# Side-chain substitutions in a minibinder for Immunity protein 22

The surface this binder covers on Immunity protein 22, from Pseudomonas, spans helices, strands and loops, and mixes aromatic side chains with acidic ones. Every structure and binding effect described here is inferred by computation, not observed.

Target sequence: MAEREVFDFASFRVDNAHHPVSGLDYIHAVHHTQRLPADFALWMATLYWPEFMRVDDWVFVKENFDDAYYHSLLESDNSPARNQCWMNLLEVAGLFENLSVPEATVVANALAGSWNAKLTSEFGASFAQSRAFVDDEGCEVFVMIGFSD

Starting binder, 86 residues: MKVEEFLEIVERRVAETESRRAKRLIRRSRFRFDFLSGGRELSDANFKVFIDLMARDLERLERDGDDDDYDFFFSFKQEVIDAFDR

Backbone model:
């Protein structure tokens, strides 16, 4: 592990100081090096632009929705708004291990912005909102839909 | 299972390891517990969900070959289960 280089965009630009490089050049360079499958690219797009579904007065990421679990949560002491937040909660470190908190926050803010654009387009600005947040311990970064109760 | 009982286990287990990954997983479990419990008590149904999430973390540790963190987190999960069953 000591010999593995970090191949981030900033380093890529430094290595190509005399030739302007774009984000597309970087994506190509990463793919060339890592041999990522095509469906990885498609799932990354889906991560930023997921299918949402409305259930009652609430919205959920369709990929993760479990109808039986939703109804079992309705029997809990939690508010329905809190259940919406929980069932849609994305733990950034669960997908991208080894990101620092600042790195994860940048990713989470980008995700929340994309989710907000789609939620607003589909349901209107006042129906549901996404945001990124860091837990009380300052260790984990999340993307949520709605607000905690 | 009440939040206070769970947090006592969390504080002790975080202190018992020097592994950054193990500490991270325990803190992630704390967040999940706090959320599912509403800051009070974890219901039987939500306890099952909570334990399933810990099992997923163990599967990842096993796939990564991280045996020391696996054994530690497995022990933590078992302690939580034992406390809930009391």
């Amino acid at each position: 592990m000591a010999e593995r280089e970090v191949f981030d965009f900033a380093s890529f630009r430094v290595d190509n100081a005399h030739h302007p490089v774009s984000g597309l050049d970087y994506i190509h360079a990463v793919h060339h090096t890592q041999r990522l499958p095509a469906d990885f690219a498609l799932w990354m797009a889906t991560l930023y632009w997921p299918e949402f579904m409305r259930v009652d007065d609430w919205v959920f990421v369709k990929e993760n929705f479990d109808d039986a679990y939703y109804h079992s949560l309705l029997e809990s002491d939690n508010s329905p708004a809190r259940n919406q937040c929980w069932m849609n909660l994305l733990e950034v470190a669960g997908l991208f291990e080894n990101l620092s908190v600042p790195e994860a926050t940048v990713v989470a803010n980008a995700l929340a912005g994309s989710w907000n654009a789609k939620l607003t387009s589909e349901f209107g600005a006042s129906f549901a909102q996404s945001r990124a947040f860091v837990d009380d311990e300052g260790c984990e970064v999340f993307v949520m839909i709605g607000f905690s109760d | 299972m009440k939040v206070e009982e769970f947090l006592e286990i969390v504080e002790r287990r975080v202190a018992e390891t020097e592994s950054r990954r193990a500490k991270r997983l325990i803190r992630r479990s704390r967040f999940r517990f706090d959320f599912l419990s509403g800051g009070r008590e974890l219901s039987d149904a939500n306890f099952k969900v909570f334990i399933d999430l810990m099992a997923r973390d163990l599967e990842r540790l096993e796939r990564d070959g991280d045996d020391d963190d696996y054994d530690f987190f497995f022990s933590f999960k078992q302690e939580v289960i034992d406390a809930f069953d009391r």

The binder meets the target mainly through its helices 2 and 3. Each variant is made from, and compared with, the template, meaning the best design so far. Substitutions are always in the binder.

## Arg30Glu/Leu53Ile

Q: Assume Arg30Glu/Leu53Ile were introduced. Is binding predicted to drop?

A: Yes, it is predicted to drop. In the template, Arg30 on helix 2 forms a salt bridge with target Glu137, and Leu53 on helix 3 rests against target Trp86. The variant cannot be placed reliably. Glutamate may repel Glu137, but the two substitutions are not separated.

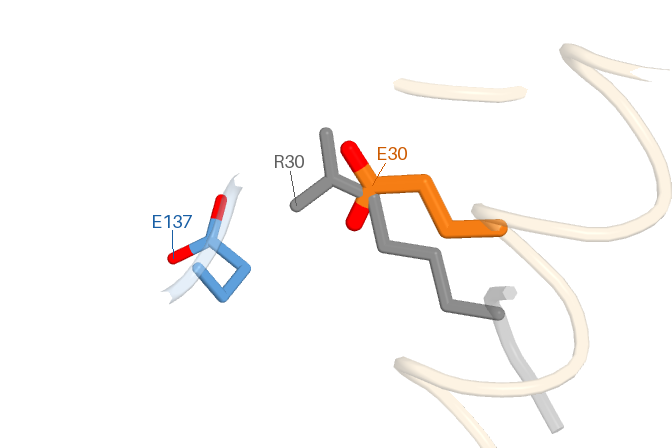
Arg30Glu beside target Glu137, with the old side chain gray, the new one orange and target residues blue. Dashes in these pictures mark polar contacts in a single prediction; the text goes by what most predictions agree on, which may be fewer bonds.

## Arg32Met/Arg60Thr

Q: How would Arg32Met/Arg60Thr change engagement with the target?

A: Predicted engagement stays about level, and the template is kept. Arg32 on helix 2 contacts target Trp86 and pairs with Glu91. Arg60 on helix 3 bonds to the target's Gly94 backbone and Glu97. Neutral replacements cannot form salt bridges, but the variant's pose is too uncertain to explain the tie.

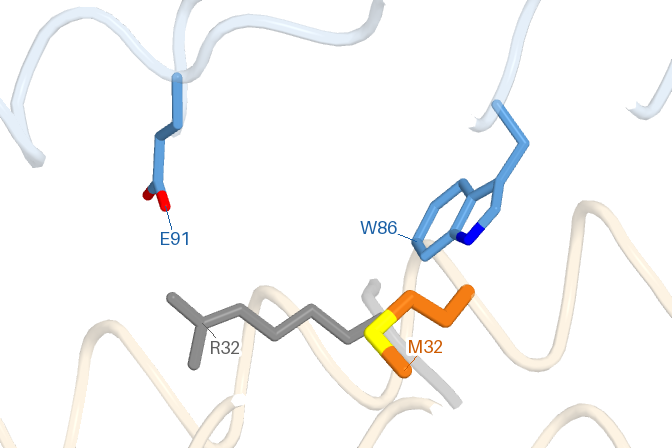
Arg32Met with target Trp86 and Glu91.

## Asp52Glu/Leu53Ser

Q: How would you characterise the effect of Asp52Glu/Leu53Ser?

A: Favourable: predicted binding improves, and this becomes the template. On helix 3, Glu52 grazes target Tyr69, where aspartate had no stable contact, and Ser53 retains leucine's contact with target Trp86. Binder Val49 shifts from Tyr69 to Trp86, while binder Ser43 and Asn46 gain hydrogen bonds to target Asp77. The smaller serine may let the helix settle differently, though neither substitution is tested alone.

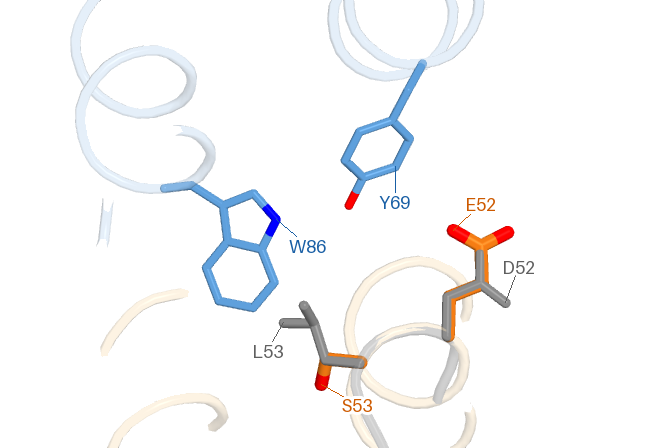
Asp52Glu/Leu53Ser with target Tyr69 and Trp86, the old binder laid onto the new pose.

## Ala45Leu/Glu52Lys

Q: Suppose Ala45Leu/Glu52Lys were introduced. Is binding predicted to fall?

A: Yes, a fall is predicted. On helix 3, Leu45 presses against target Glu75, which alanine only brushed, and Lys52 grazes target Ser72 instead of Tyr69. Binder Asn46 loses its hydrogen bonds to target Asp77 and Asn78, which may outweigh the added packing.

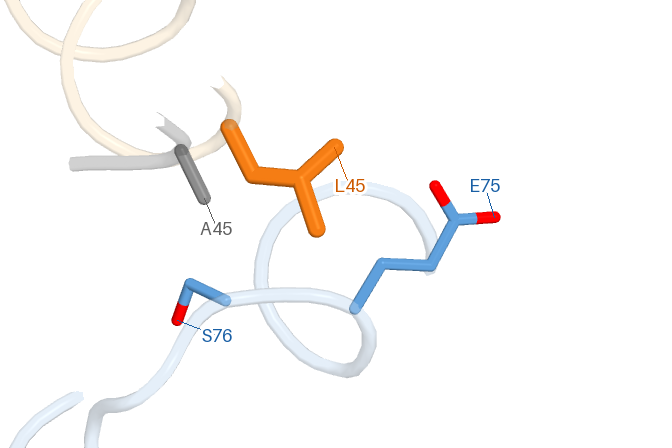
Ala45Leu with target Glu75 and Ser76.

## Arg20Thr/Arg56Tyr

Q: What would Arg20Thr/Arg56Tyr do to engagement?

A: Modelled engagement is essentially unchanged, so the template stays. Arg20 on helix 2 skims target Asn98, and Arg56 on helix 3 hydrogen-bonds to target Tyr69. Neither replacement holds a contact, suggesting these interactions contribute little here.

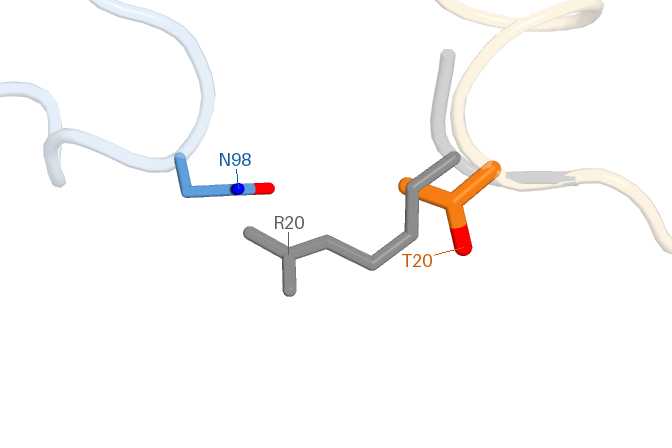
Arg20Thr with target Asn98.

## Asn46Gln/Arg60Leu

Q: How does Asn46Gln/Arg60Leu affect binding?

A: Unfavourably: predicted binding suffers. Asn46 on helix 3 hydrogen-bonds to target Asn78 and the Asp77 backbone, and Arg60 to the target's Gly94 backbone. No dependable pose emerges for the variant. Glutamine may be too long for the same bonds, and leucine's side chain cannot donate any.

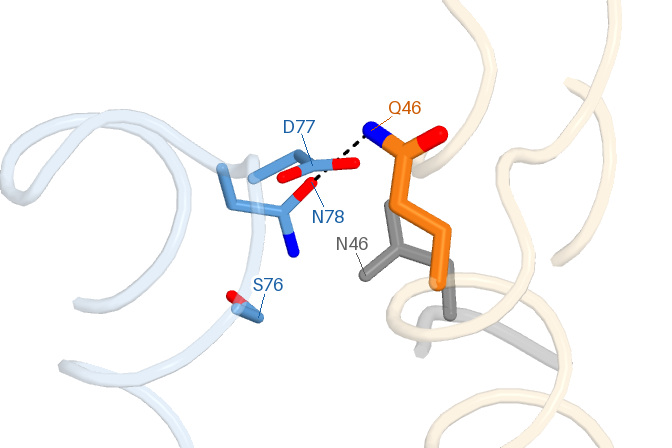
Asn46Gln with target Ser76, Asp77 and Asn78.

## Arg27Lys/Ser43Tyr

Q: Assume Arg27Lys/Ser43Tyr were made. Is binding expected to drop?

A: Yes, it is expected to drop. Arg27 on helix 2 lies against target Cys139, and Ser43, in a loop, hydrogen-bonds to target Asp77. The variant's placement is uncertain. Lysine preserves the charge, so tyrosine's bulk is the likelier, though unproven, cause.

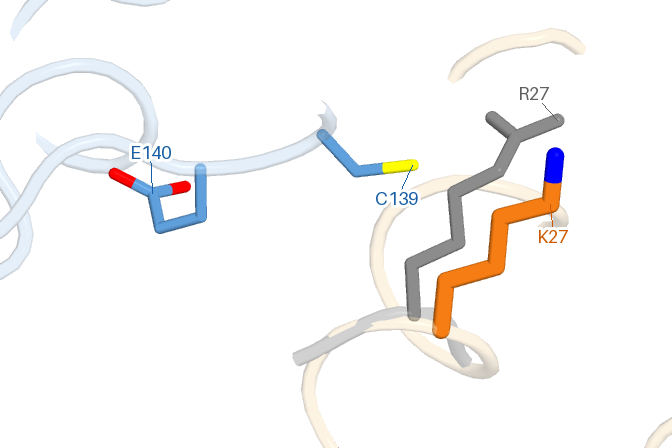
Arg27Lys with target Cys139 and Glu140.

## Leu36Ile/Ser43Phe

Q: How would Leu36Ile/Ser43Phe change engagement?

A: It weakens predicted engagement. Leu36 on helix 2 packs against target Trp86, and isoleucine branches closer to the backbone, which could alter that fit. Phenylalanine lacks the hydroxyl that Ser43 offers target Asp77. Without a trustworthy pose, either explanation remains open.

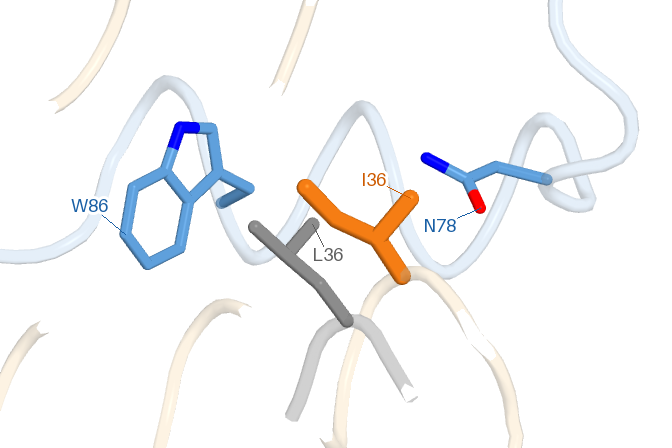
Leu36Ile with target Asn78 and Trp86.

## Leu36Phe/Arg60Tyr

Q: How would you describe the effect of Leu36Phe/Arg60Tyr?

A: Strongly unfavourable: predicted binding falls sharply. Rings replace both the leucine against target Trp86 and the arginine bonded to target Gly94. They may crowd the interface, but the model finds no convincing arrangement in which to check this.

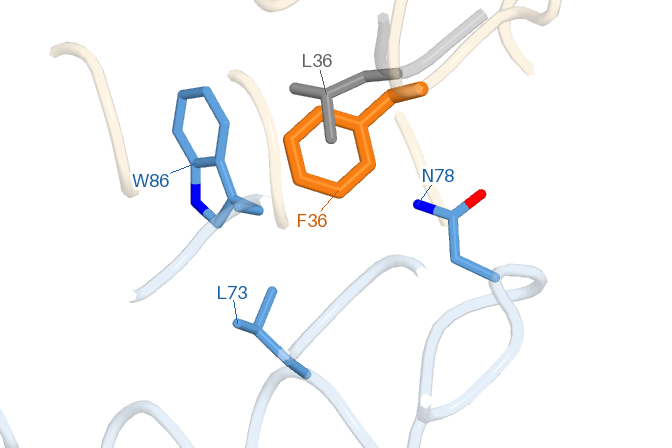
Leu36Phe with target Leu73, Asn78 and Trp86.

## Leu36Tyr/Val49Ile

Q: With Leu36Tyr/Val49Ile in place, is binding predicted to drop?

A: Yes, it is predicted to weaken. In the template both residues touch target Trp86, and Val49 also meets target Leu73. The variant's contacts cannot be established. Both replacements are larger, which suggests limited room around the tryptophan.

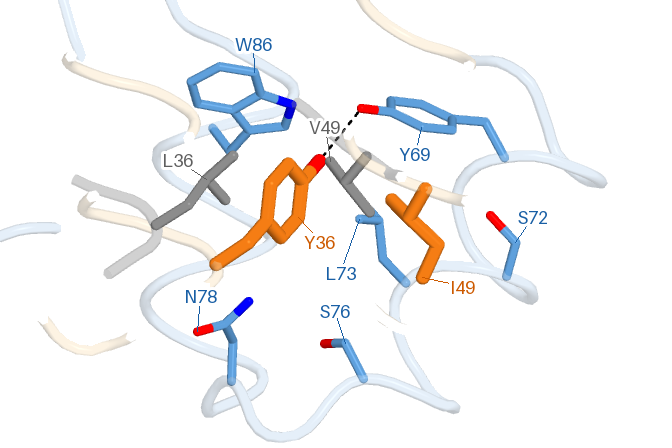
Leu36Tyr/Val49Ile with target residues including Leu73, Asn78 and Trp86.

## Phe35Leu/Val49Met

Q: How would Phe35Leu/Val49Met alter engagement?

A: Modelled engagement weakens. On helix 2, Leu35 keeps target Cys85 and Trp86 but loses phenylalanine's packing and backbone hydrogen bond with Arg82. Met49 keeps target Leu73 but leaves Trp86. Binder Arg30 also loses a salt bridge to target Asp135, and Asn46 its bond to target Asp77. Shape seems to matter here as well as hydrophobicity.

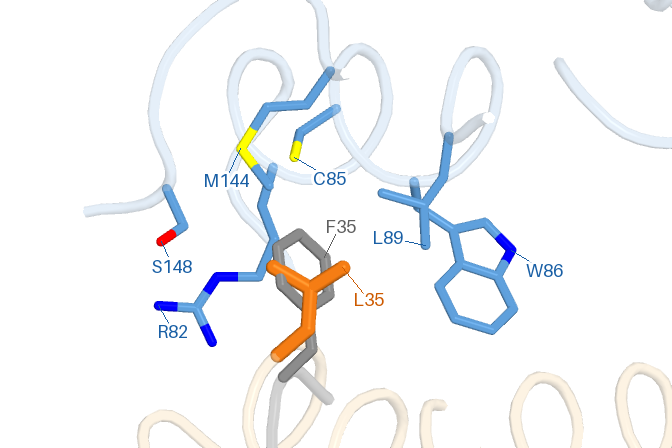
Phe35Leu with target residues including Arg82, Cys85 and Trp86.

## Val10Leu/Arg32Lys

Q: How would you characterise the effect of Val10Leu/Arg32Lys?

A: Favourable: computed binding improves, and both substitutions enter the template. Position 10, on helix 1, has no lasting target contact either way. Lys32 still lies against target Trp86 and adds a salt bridge to Glu91 that the template's arginine lacks. Binder Arg28 and Phe31 gain packing on target Glu140 and Met144, respectively. The bridge may help, but so might Leu10, through the binder's fold.

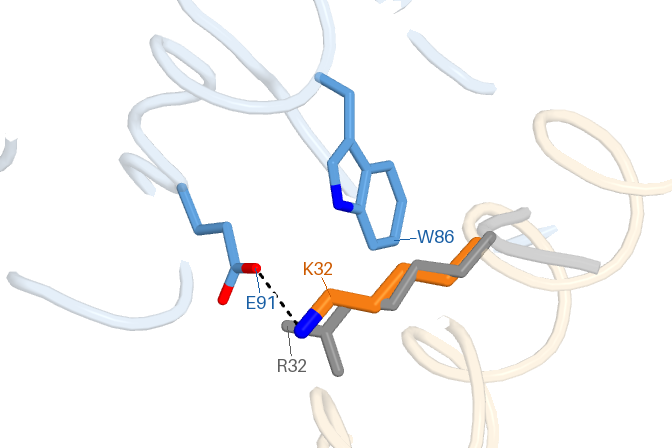
Arg32Lys with target Trp86 and Glu91.

## Ser43Asn

Q: Assume Ser43Asn were introduced. Is binding predicted to drop?

A: Yes, a drop is predicted. Asparagine keeps serine's hydrogen bond to target Asp77, and binder Arg28 gains a salt bridge to target Glu140. However, binder Asn46 loses its bond to the Asp77 backbone. Even a modestly larger residue at 43 seems to disturb its neighbour.

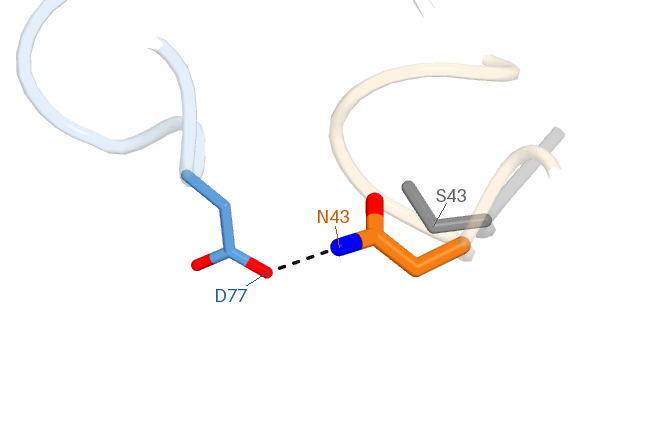
Ser43Asn with target Asp77.

## Arg28Val

Q: How would Arg28Val change engagement?

A: It greatly strengthens predicted engagement and becomes the template. Like arginine, valine on helix 2 packs against target Glu91, Glu140 and Phe142, but it gives up the Glu91 salt bridge. Binder Arg20 gains a hydrogen bond to target Asn98 and Arg27 gains packing on Glu140, while Arg21 and Phe31 shed some packing. A compact nonpolar group probably fits beside Phe142 better than a long charged one.

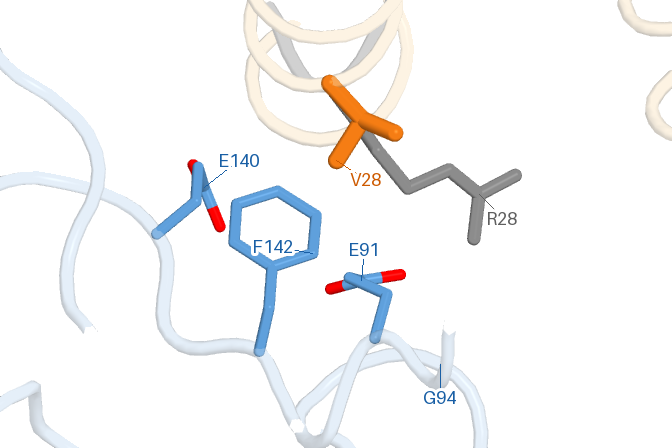
Arg28Val with target Glu91, Gly94, Glu140 and Phe142.

## Ile26Leu/Ser75Asp

Q: What is the effect of Ile26Leu/Ser75Asp?

A: Neutral: predicted binding is about the same, and the template is retained. Neither position 26 on helix 2 nor 75 on helix 4 holds a target contact before or after, which fits the result.

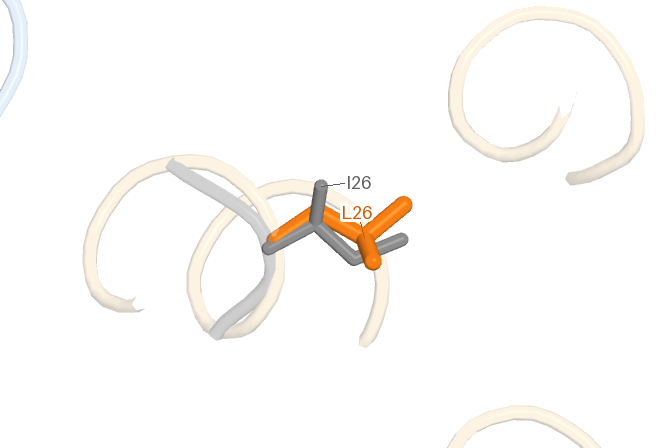
Ile26Leu, with no target residue close enough to draw.

## Leu36Arg/Glu52Ala

Q: Suppose Leu36Arg/Glu52Ala were made. Is binding expected to drop?

A: Yes, it is expected to drop. Arg36 keeps contact with target Trp86, adds packing on Asn78 and hydrogen-bonds to Ser76 and Asn83. Ala52 loses glutamate's light touch on target Tyr69. Binder Asn46 lets go of target Asp77, and Arg56 stops packing on Tyr69. The new bonds apparently do not repay these losses.

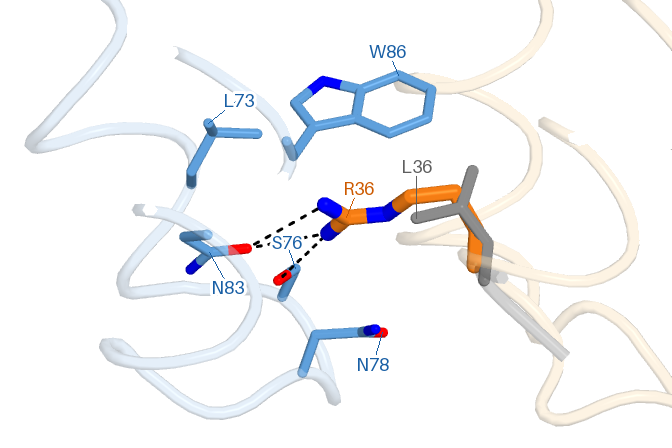
Leu36Arg with target residues including Ser76, Asn78, Asn83 and Trp86.

## The resulting design

The best design carries Val10Leu/Arg28Val/Arg32Lys/Asp52Glu/Leu53Ser. Its predicted binding is far better than the starting binder's, and its interface is modelled with confidence.

Final sequence: MKVEEFLEILERRVAETESRRAKRLIRVSRFKFDFLSGGRELSDANFKVFIESMARDLERLERDGDDDDYDFFFSFKQEVIDAFDR

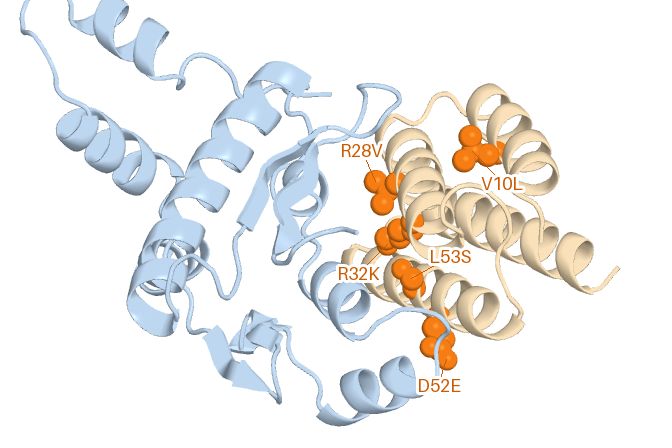
The whole final complex, target pale blue and binder pale orange, with side chains that differ from the start as orange spheres.

## What this target wants

The predictions favour a close fit around target Trp86, supplied by binder Lys32, Phe35, Leu36, Val49 and Ser53. Beside it, they favour compact Val28 and aromatic Phe31 against target Phe142. Binder arginines 21, 24, 27 and 30 complement the acidic target residues Glu91, Glu97, Glu137 and Glu140. Small polar Ser43 and Asn46 hold the target's Asp77 loop.

The predictions argue against arginine at 28, larger residues at 43 and changes that dislodge Asn46. Variants replacing Leu36, enlarging Val49 or reversing the charge at 30 also fare worse, though each carries a second substitution. Throughout, good fit appears to count for more than an extra salt bridge or hydrogen bond.